# Mutations in an antibody Fv directed at SsgA

The target is sporulation protein SsgA from Actinomycetes: MTELIYPATAVLNGQHRVPVSLIYDPADPWAVTLAVGARLWLFARDLLASGVYEPAGHGDVQVRPDTGGAVDAVLVSLSSPSGTAELALPRGTVEALLDAADALVPAGHEEIDWDTEWSHLTEGPAAA

The starting Fv, numbered sequentially along each chain, is: VH: QVQLQESGPGLVKPSQTLSLTCSFSGFSLSTSGIGVGWIRQPSGKGLEWLAYISSSGSTDYNPSLKSRLTISKDTSKNQVSLKITSVTAADTAVYFCARTFKFPFDYWGQGTLVTVSS VL: DIQMTQSTSSLSASVGDRVTITCRASQRIGYKLAWYQQKPGKAVKLLIYYAQVLYSGVPSRFSGSGSGTDYTLTISSLQQEDFATYFCQQNYNDVRTFGQGTKLEIK

Co-folded model of the target and the binder:
């Protein structure tokens, strides 16, 4: 199966529009990748799905709905030793990716090598 | 800082095997999602991808050259090597190694010229 | 394999111009396209990947767009340091294919 790539324009820290992509690879069915700048952020598909409706996650990636903004968005907070950032993603793009991912690999029906998939879920951003 | 540097023989005679080494720093091939590829550029011409090796050891080769190419890595030495067998004048080029993250080559070496001549 | 065509091999422009460089794939590549800049004596630089994502440290005057088979690199206001050769590259499958390059020259 081919990766799903959803290009979007995100708002960084409420100020700057940046081009990003959300990526779902059916070969790594538990994860979603967010590409921005020189960084690939790998996080759980279920984290993103939950974060559309209510605050979800702890640690490096936290996702929550934007309940007070003028733009219908999903907020993704990213943390690393070098700093933190918040990206506002268009809700429609996030939902389209999640719907397409569920159509390709429904939750709970993934063909999984658990040792391999666990290492993918624990991977951090690409080295810089 | 991510850096890559190519080293090679400079001059190789026709029919011999060309051996190239990419030495890098600032990252490790033990990191999942990282890989190294080789790209060449004949004088005045475009870029031609040759081979790729991932952190998992998975390899990909340019199909038109696959029978002549072998890519390998030594993770502990931060090195990737490429061998090209049975070289001809058509293999004269500047050879680059470059790192990937997922798919794009985000850091490149400066390149090393290899000339195939009698 | 997938052929990448940059129909313009050389393009002349002046500082301050808006410049567009195009790249066409022989089949749909699903946004798996990168743009590179090459200058003599310098390492090749990644500019854009996933068709539109601007790599860190690349000036915001560079942008990418396109879908399917047709992709575009745009420089919104050309600067002196932008005179270089630009390559597109696809990675839709296990074979990486570069376009032949577009050399951007000062008018």
């Amino acid at each position: 199966m081919t990766e799903l790539i959803y290009p979007a324009t995100a708002v960084l820290n409420g100020q700057h529009r940046v081009p990003v992509s959300l990526i779902y690879d059916p070969a790594d069915p538990w994860a979603v990748t967010l590409a921005v700048g020189a960084r690939l952020w790998l996080f759980a598909r279920d984290l993103l799905a939950s974060g559309v409706y209510e605050p979800a996650g702890h640690g490096d990636v936290q996702v929550r709905p934007d309940t007070g903004g003028a733009v219908d968005a999903v907020l993704v907070s990213l943390s690393s030793p070098s700093g933190t950032a918040e990206l506002a993603l268009p809700r429609g793009t996030v939902e389209a990716l999640l719907d397409a991912a569920d159509a390709l690999v429904p939750a709970g029906h993934e063909e999984i090598d658990w040792d391999t998939e666990w290492s993918h879920l624990t991977e951090g951003p690409a080295a810089a | 800082q991510v850096q890559l540097q190519e080293s090679g023989p400079g001059l190789v005679k026709p029919s011999q095997t060309l051996s190239l080494t990419c030495s890098f720093s600032g990252f490790s091939l033990s990191t999942s999602g990282i890989g190294v590829g080789w790209i060449r550029q004949p004088s005045g011409k475009g870029l031609e991808w040759l081979a790729y090796i991932s952190s998992s050891g998975s390899t990909d080769y340019n199909p038109s050259l696959k029978s002549r190419l072998t890519i390998s890595k030594d993770t502990s030495k931060n090195q990737v090597s490429l061998k090209i067998t049975s070289v001809t004048a058509a293999d004269t080029a500047v050879y680059f190694c470059a790192r990937t993250f997922k798919f794009p080559f985000d850091y490149w070496g400066q390149g090393t010229l290899v000339t195939v001549s009698s | 394999d997938i052929q990448m065509t940059q129909s313009t091999s050389s393009l002349s422009a002046s500082v301050g111009d808006r410049v567009t460089i195009t790249c066409r794939a022989s089949q749909r590549i699903g946004y798996k396209l990168a743009w590179y800049q090459q200058k003599p004596g310098k390492a090749v630089k990644l500019l854009i990947y996933y068709a539109q994502v601007l790599y860190s440290g690349v000036p915001s005057r560079f942008s990418g767009s396109g879908s399917g088979t047709d992709y575009t690199l745009t420089i919104s206001s050309l600067q002196q340091e932008d005179f270089a050769t630009y390559f597109c590259q696809q990675n839709y499958n296990d074979v990486r294919t570069f376009g032949q390059g577009t050399k951007l020259e000062i008018k």

Every structure and outcome described here is a computational prediction, and none is a measurement.

Step 1. Heavy Ser32→Ala removes a hydroxyl from a CDR-H1 residue that has no lasting contact with the target. The predicted outcome is a large loss of binding, and the starting design remains the incumbent. The variant cannot be placed reliably on SsgA. Direct contacts do not explain this, although the serine may help to shape its own loop.

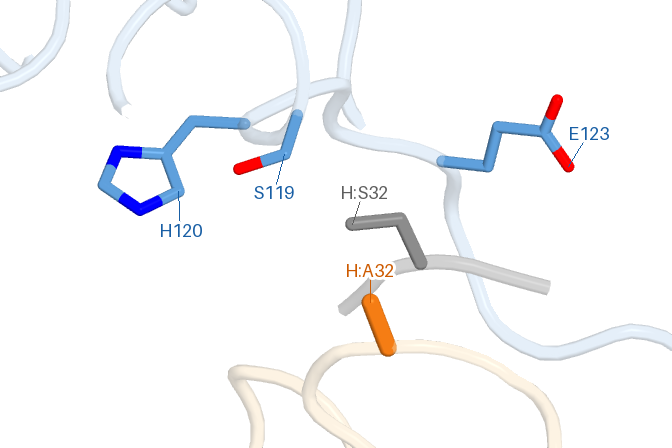
Heavy Ser32→Ala is shown near target Ser119, His120 and Glu123, with the old side chain in gray, the new one in orange and target residues in blue. Only one of the repeated predictions is pictured each time, with dashes for its possible hydrogen bonds; the discussion ignores those that don't recur across predictions.

Step 2. Light Gly30→Asn adds a side chain in CDR-L1, where the glycine only grazes target Ile5. Against the incumbent, predicted binding is stronger, and the mutation is carried forward. Light Asn30 forms a hydrogen bond to the backbone of target Glu3. The gain probably comes from giving that stretch of loop backbone a polar partner.

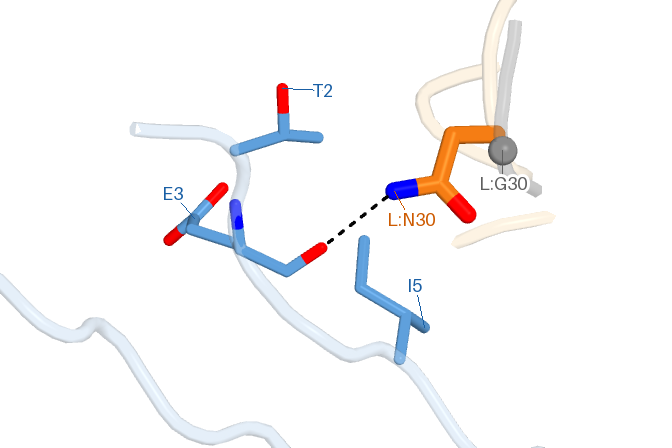
Light Gly30→Asn is shown with target Thr2, Glu3 and Ile5.

Step 3. Heavy Tyr107→Val/light Val53→Leu alters a CDR-H3 tyrosine that brushes target Ala128 and a CDR-L2 valine seated against target Val20, Ser21 and Val36. Modelled affinity declines steeply from the incumbent, and neither mutation is kept. No dependable binding mode emerges. Leucine may reach too far for a close fit against the target's strands, but the loss of the tyrosine could equally be responsible.

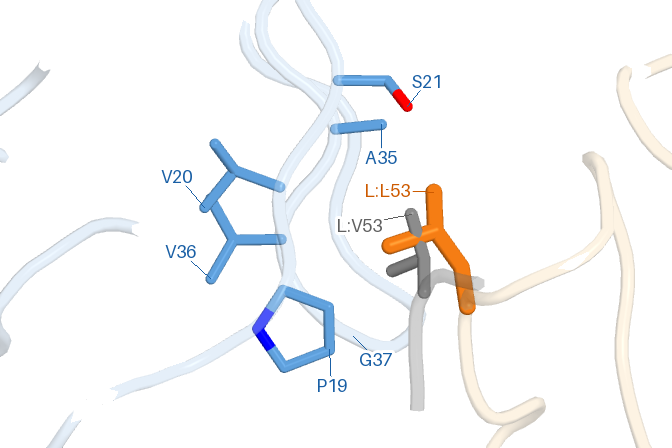
Light Val53→Leu is shown with target Pro19 to Ser21 and Ala35 to Gly37.

Step 4. Light Tyr49→Pro replaces a framework residue that lies against target Ala35 and Gly37 and hydrogen-bonds to the Gly37 backbone. The mutation is a predicted loser by a wide margin and is set aside. The arrangement of the complex becomes uncertain. Proline offers neither the ring surface nor the hydroxyl of tyrosine, and it may also distort the strand leading into CDR-L2.

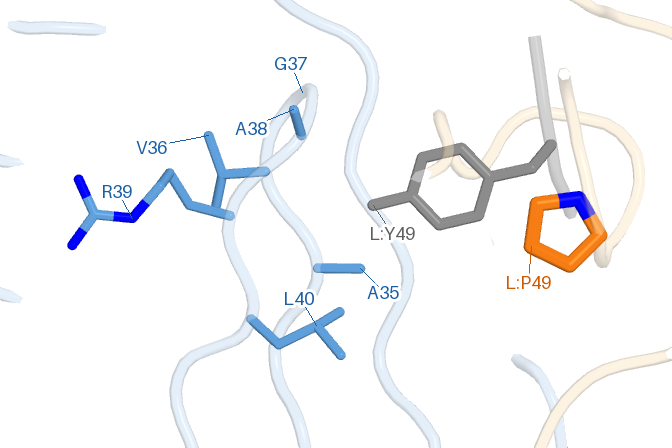
Light Tyr49→Pro is shown with the target segment from Ala35 to Leu40.

Step 5. Light Tyr50→Arg exchanges a CDR-L2 ring that covers target Ile5, Ile23 and Ala35. The computed result is a severe loss of binding, so the tyrosine stays. The variant has no well-defined position on the target. These strand residues form a nonpolar patch, which probably accepts an aromatic face more readily than a flexible side chain whose charge is costly to bury.

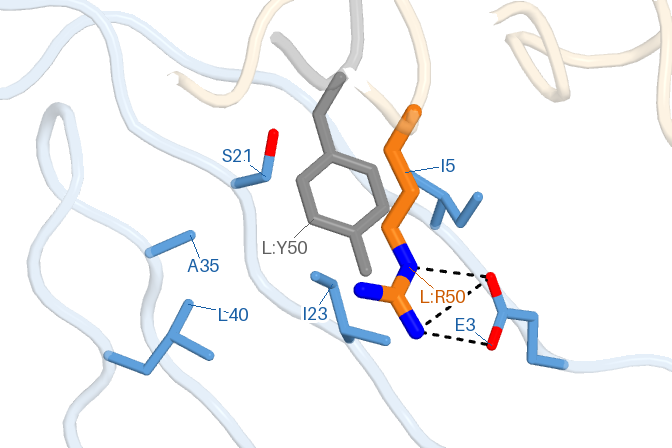
Light Tyr50→Arg is shown with target residues including Ile5, Ile23 and Ala35.

Step 6. Heavy Phe101→Gln puts an amide in place of a CDR-H3 ring that rests on target Leu40 and Ala126. Compared with the incumbent, the variant is expected to bind more strongly, and it takes over. Heavy Gln101 makes only glancing contact with target Ala38 and Leu40, so added packing does not account for the gain. A slimmer, more polar side chain may let the surrounding interface settle more comfortably.

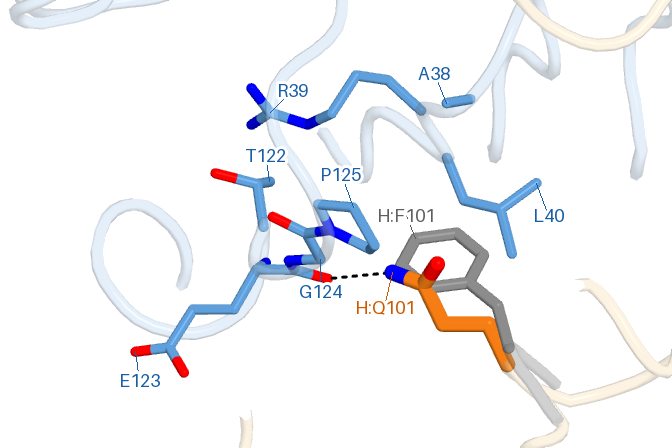
Heavy Phe101→Gln is shown with target Ala38 to Leu40 and Thr122 to Pro125.

Step 7. Light Tyr55→Arg changes a CDR-L2 residue that leans on target Ala38. Predicted affinity falls far below that of the incumbent, which stands. No trustworthy model of the complex results. The small methyl group of this loop alanine is plausibly better matched by a flat ring than by arginine, to which it offers no countercharge.

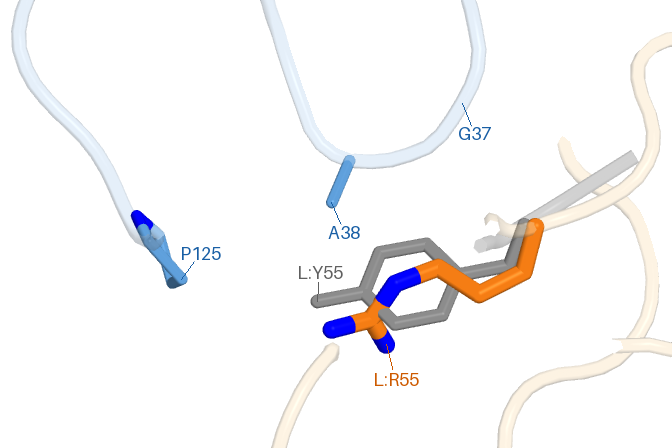
Light Tyr55→Arg is laid onto the earlier design's pose beside target Gly37, Ala38 and Pro125.

Step 8. Heavy Lys102→Arg/light Asn91→Gly changes a CDR-H3 lysine lying along target Leu40 and a CDR-L3 asparagine with no persistent target contact. The pair is a winner for predicted binding, and both mutations enter the incumbent. Heavy Arg102 forms a salt bridge with target Glu3 and meets target Thr33 through both packing and a hydrogen bond, while light Gly91 gains no contact. The broad guanidinium group, able to serve two polar partners, is a likely contributor. The glycine might make room or relax its loop, however, and the two effects cannot be separated.

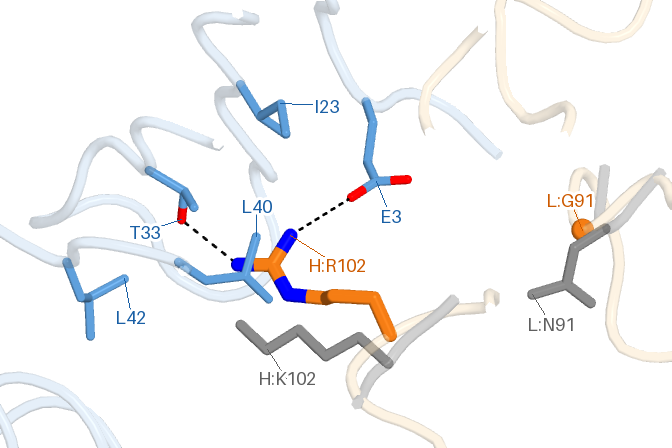
Heavy Lys102→Arg/light Asn91→Gly is shown with target Glu3, Ile23, Thr33, Leu40 and Leu42.

Step 9. Light Gln52→Trp replaces a CDR-L2 glutamine that fits against target Pro7 and Pro19 and hydrogen-bonds to the backbone of target Ala8 and Val20. The modelled outcome is a large loss of binding, and the glutamine is retained. The Fv finds no convincing orientation. A glutamine amide can both donate and accept hydrogen bonds, which suits exposed strand backbone. The indole of tryptophan has only a donor and is probably too bulky for the space.

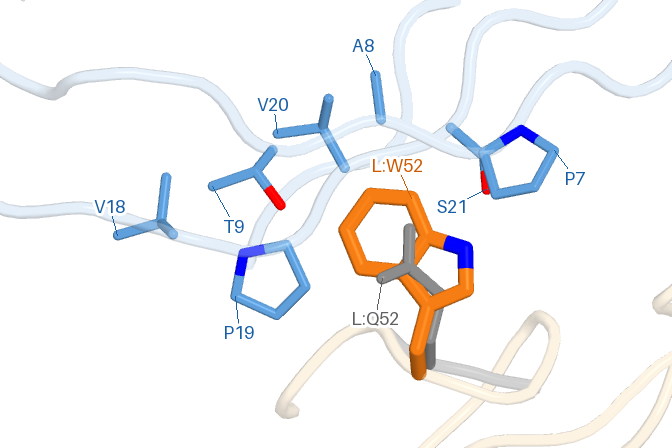
Light Gln52→Trp is laid onto the earlier design's pose beside target Pro7 to Thr9 and Val18 to Ser21.

Step 10. Light Gln52→Trp/light Val53→Leu enlarges adjacent CDR-L2 residues: the glutamine that links the backbones of target Ala8 and Val20, and the valine now resting on target Val20, Ala35 and Val36. Against the incumbent, computed binding is much weaker, and the pair is dropped. The complex is too uncertain for contacts to be assigned. The tryptophan alone is enough for such a loss, so the result shows only that leucine does not rescue it.

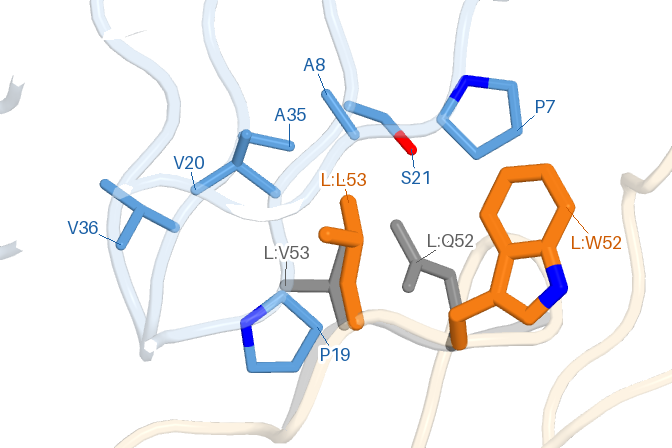
Light Gln52→Trp/light Val53→Leu is laid onto the earlier design's pose among target residues including Pro7, Val20, Ala35 and Val36.

Step 11. Light Asn93→Asp introduces a negative charge at a CDR-L3 position that does not steadily engage the target. Predicted affinity shows no appreciable departure from the incumbent, which keeps its asparagine. The aspartate likewise finds no regular partner on SsgA. A side chain of nearly the same shape, outside the contact surface, presumably disturbs little.

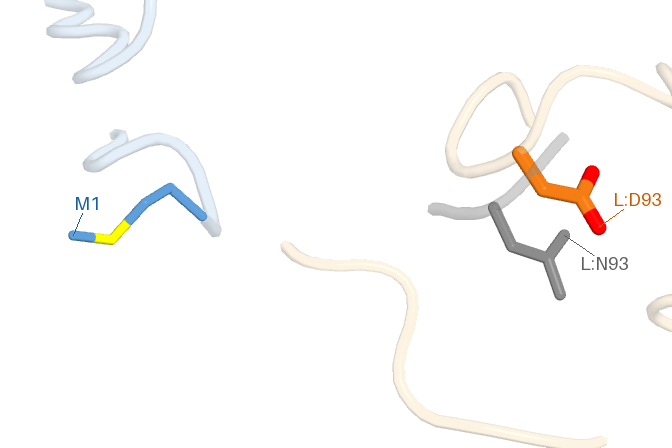
Light Asn93→Asp is shown with target Met1.

Step 12. Light Asn30→Asp makes the same chemical exchange in CDR-L1, at the residue that hydrogen-bonds to the backbone of target Glu3. The mutation is a loser for expected binding and is not adopted. Light Asp30 lacks the hydrogen bond and merely skims target Ile5, although light Val53 picks up contact with target Ser21. The likely reason is that a carboxylate cannot donate a hydrogen bond as the amide can. Repulsion from target Glu3 may add to the cost.

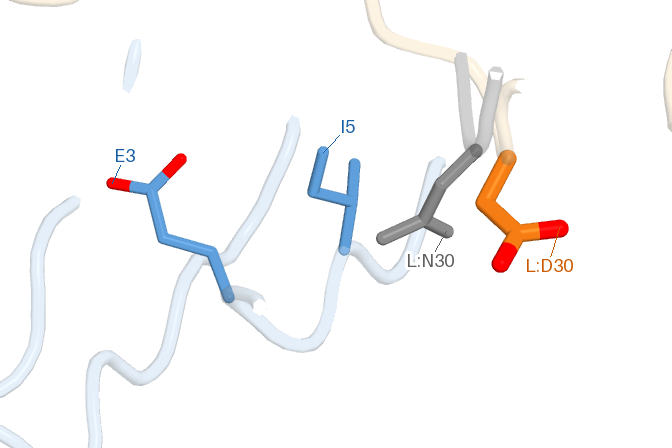
Light Asn30→Asp is shown with target Glu3 and Ile5.

Step 13. Light Gln52→Trp/light Tyr55→Trp places two indoles in CDR-L2, replacing the backbone-binding glutamine beside target Pro7 and Pro19 and the tyrosine on target Ala38. The predicted result is a major loss of binding, and the incumbent is unchanged. No credible binding geometry is found. Because light Gln52→Trp is so damaging alone, the effect of a larger ring at light position 55 remains unknown.

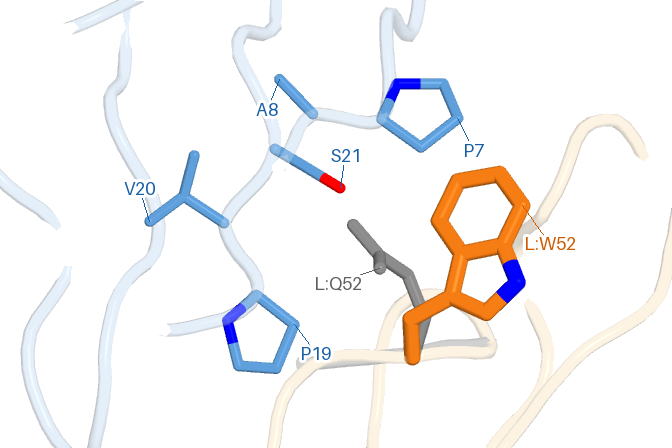
Light Gln52→Trp is laid onto the earlier design's pose with target Pro7, Ala8 and Pro19 to Ser21.

Step 14. Heavy Gln101→Trp/light Tyr31→Trp enlarges the CDR-H3 glutamine, which by now sits against target Leu40, and a CDR-L1 tyrosine lying over target Ile5 and Pro7. Relative to the incumbent, modelled binding is far weaker, and both mutations are discarded. Heavy Trp101 contacts target Leu40 and Pro125, and light Trp31 keeps the tyrosine's partners. Elsewhere, heavy Arg102 shifts its packing from target Thr33 to Leu40, light Asn30 loses its hydrogen bond to target Glu3, and light Val53 parts from target Ala35. The added bulk appears to displace other useful contacts, though either tryptophan could be the cause.

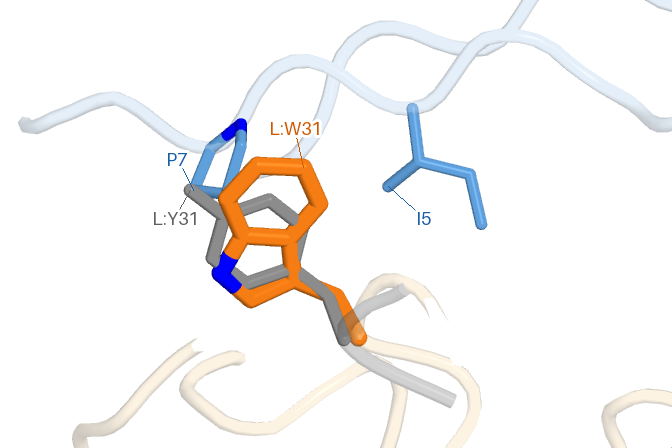
Light Tyr31→Trp is shown with target Ile5 and Pro7.

Step 15. Light Tyr31→Thr substitutes a short, branched side chain for the ring over target Ile5 and Pro7. In predicted binding it loses heavily, and the tyrosine remains. The variant's placement on SsgA is unresolved. Threonine retains a hydroxyl but probably cannot span the two nonpolar residues, which suggests that the ring surface is what matters here.

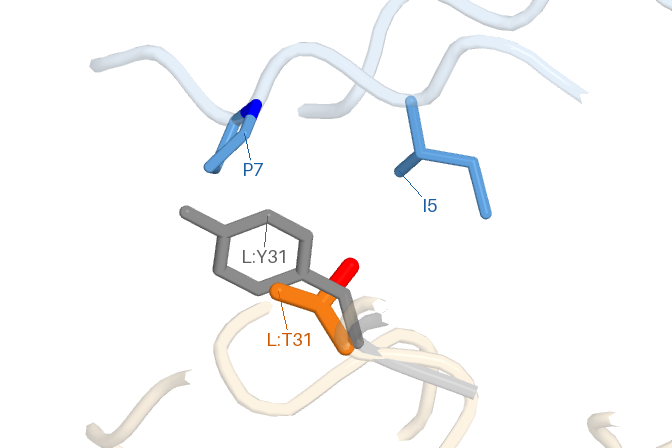
Light Tyr31→Thr is laid onto the earlier design's pose beside target Ile5 and Pro7.

Step 16. Heavy Gly33→Arg/light Gln52→Phe changes a CDR-H1 glycine with no stable target contact and the CDR-L2 glutamine that bonds to the backbone of target Ala8 and Val20. The computed outcome is a large loss of binding, and neither mutation is carried forward. No reliable complex is obtained. Phenylalanine cannot make the amide's hydrogen bonds, an explanation consistent with the tryptophan variants, but arginine in place of glycine could also disturb CDR-H1.

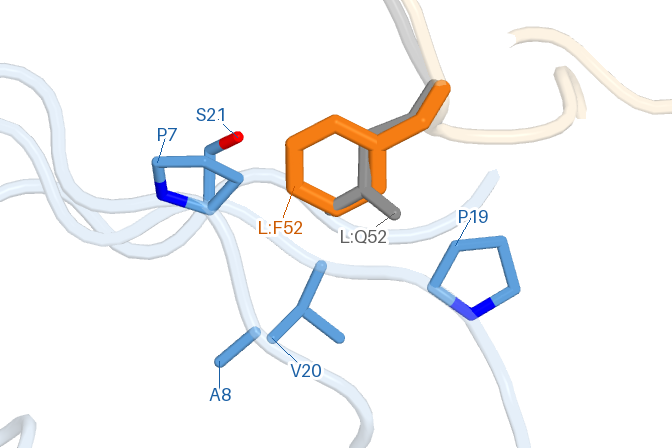
Light Gln52→Phe is laid onto the earlier design's pose with target Pro7, Ala8 and Pro19 to Ser21.

The best design overall is the incumbent established in step 8, carrying heavy Phe101→Gln/heavy Lys102→Arg/light Gly30→Asn/light Asn91→Gly. It is predicted to bind far better than the starting design, and its interface is modelled with moderate confidence.

Its sequence is: VH: QVQLQESGPGLVKPSQTLSLTCSFSGFSLSTSGIGVGWIRQPSGKGLEWLAYISSSGSTDYNPSLKSRLTISKDTSKNQVSLKITSVTAADTAVYFCARTQRFPFDYWGQGTLVTVSS VL: DIQMTQSTSSLSASVGDRVTITCRASQRINYKLAWYQQKPGKAVKLLIYYAQVLYSGVPSRFSGSGSGTDYTLTISSLQQEDFATYFCQQGYNDVRTFGQGTKLEIK

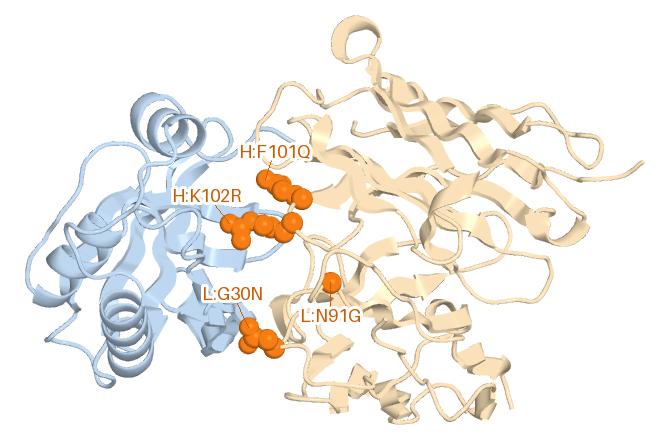
The whole final complex is shown with the target in pale blue, the binder in pale orange and the side chains that differ from the start as orange spheres.

The predictions favor a binder that covers the nonpolar strand surface of SsgA, mainly through the light chain. Light Tyr31 lies over target Ile5 and Pro7, light Tyr50 over target Ile5, Ile23 and Ala35, and the compact light Val53 against target Val20, Ala35 and Val36. Light Tyr49, Tyr55 and Ser56 hold the target loop at Gly37 and Ala38, although the serine is never varied and the valine never varied alone.

They also favor specific polar partners around that surface. Amides at light positions 30 and 52 engage the target backbone, the first at Glu3 and the second at Ala8 and Val20. Heavy Arg102, introduced together with light Gly91, joins light Lys32 in pairing with the charge of target Glu3 and also reaches target Thr33. At heavy position 101, beside target Leu40, glutamine is preferred to phenylalanine.

The predictions argue against trading the interface tyrosines for charged or small residues, placing an acid at light position 30, or putting an aromatic ring at light position 52. Extra bulk can add a local contact while others are lost. Positions without target contacts also call for care, since light Asn93→Asp is tolerated whereas heavy Ser32→Ala carries a large predicted cost.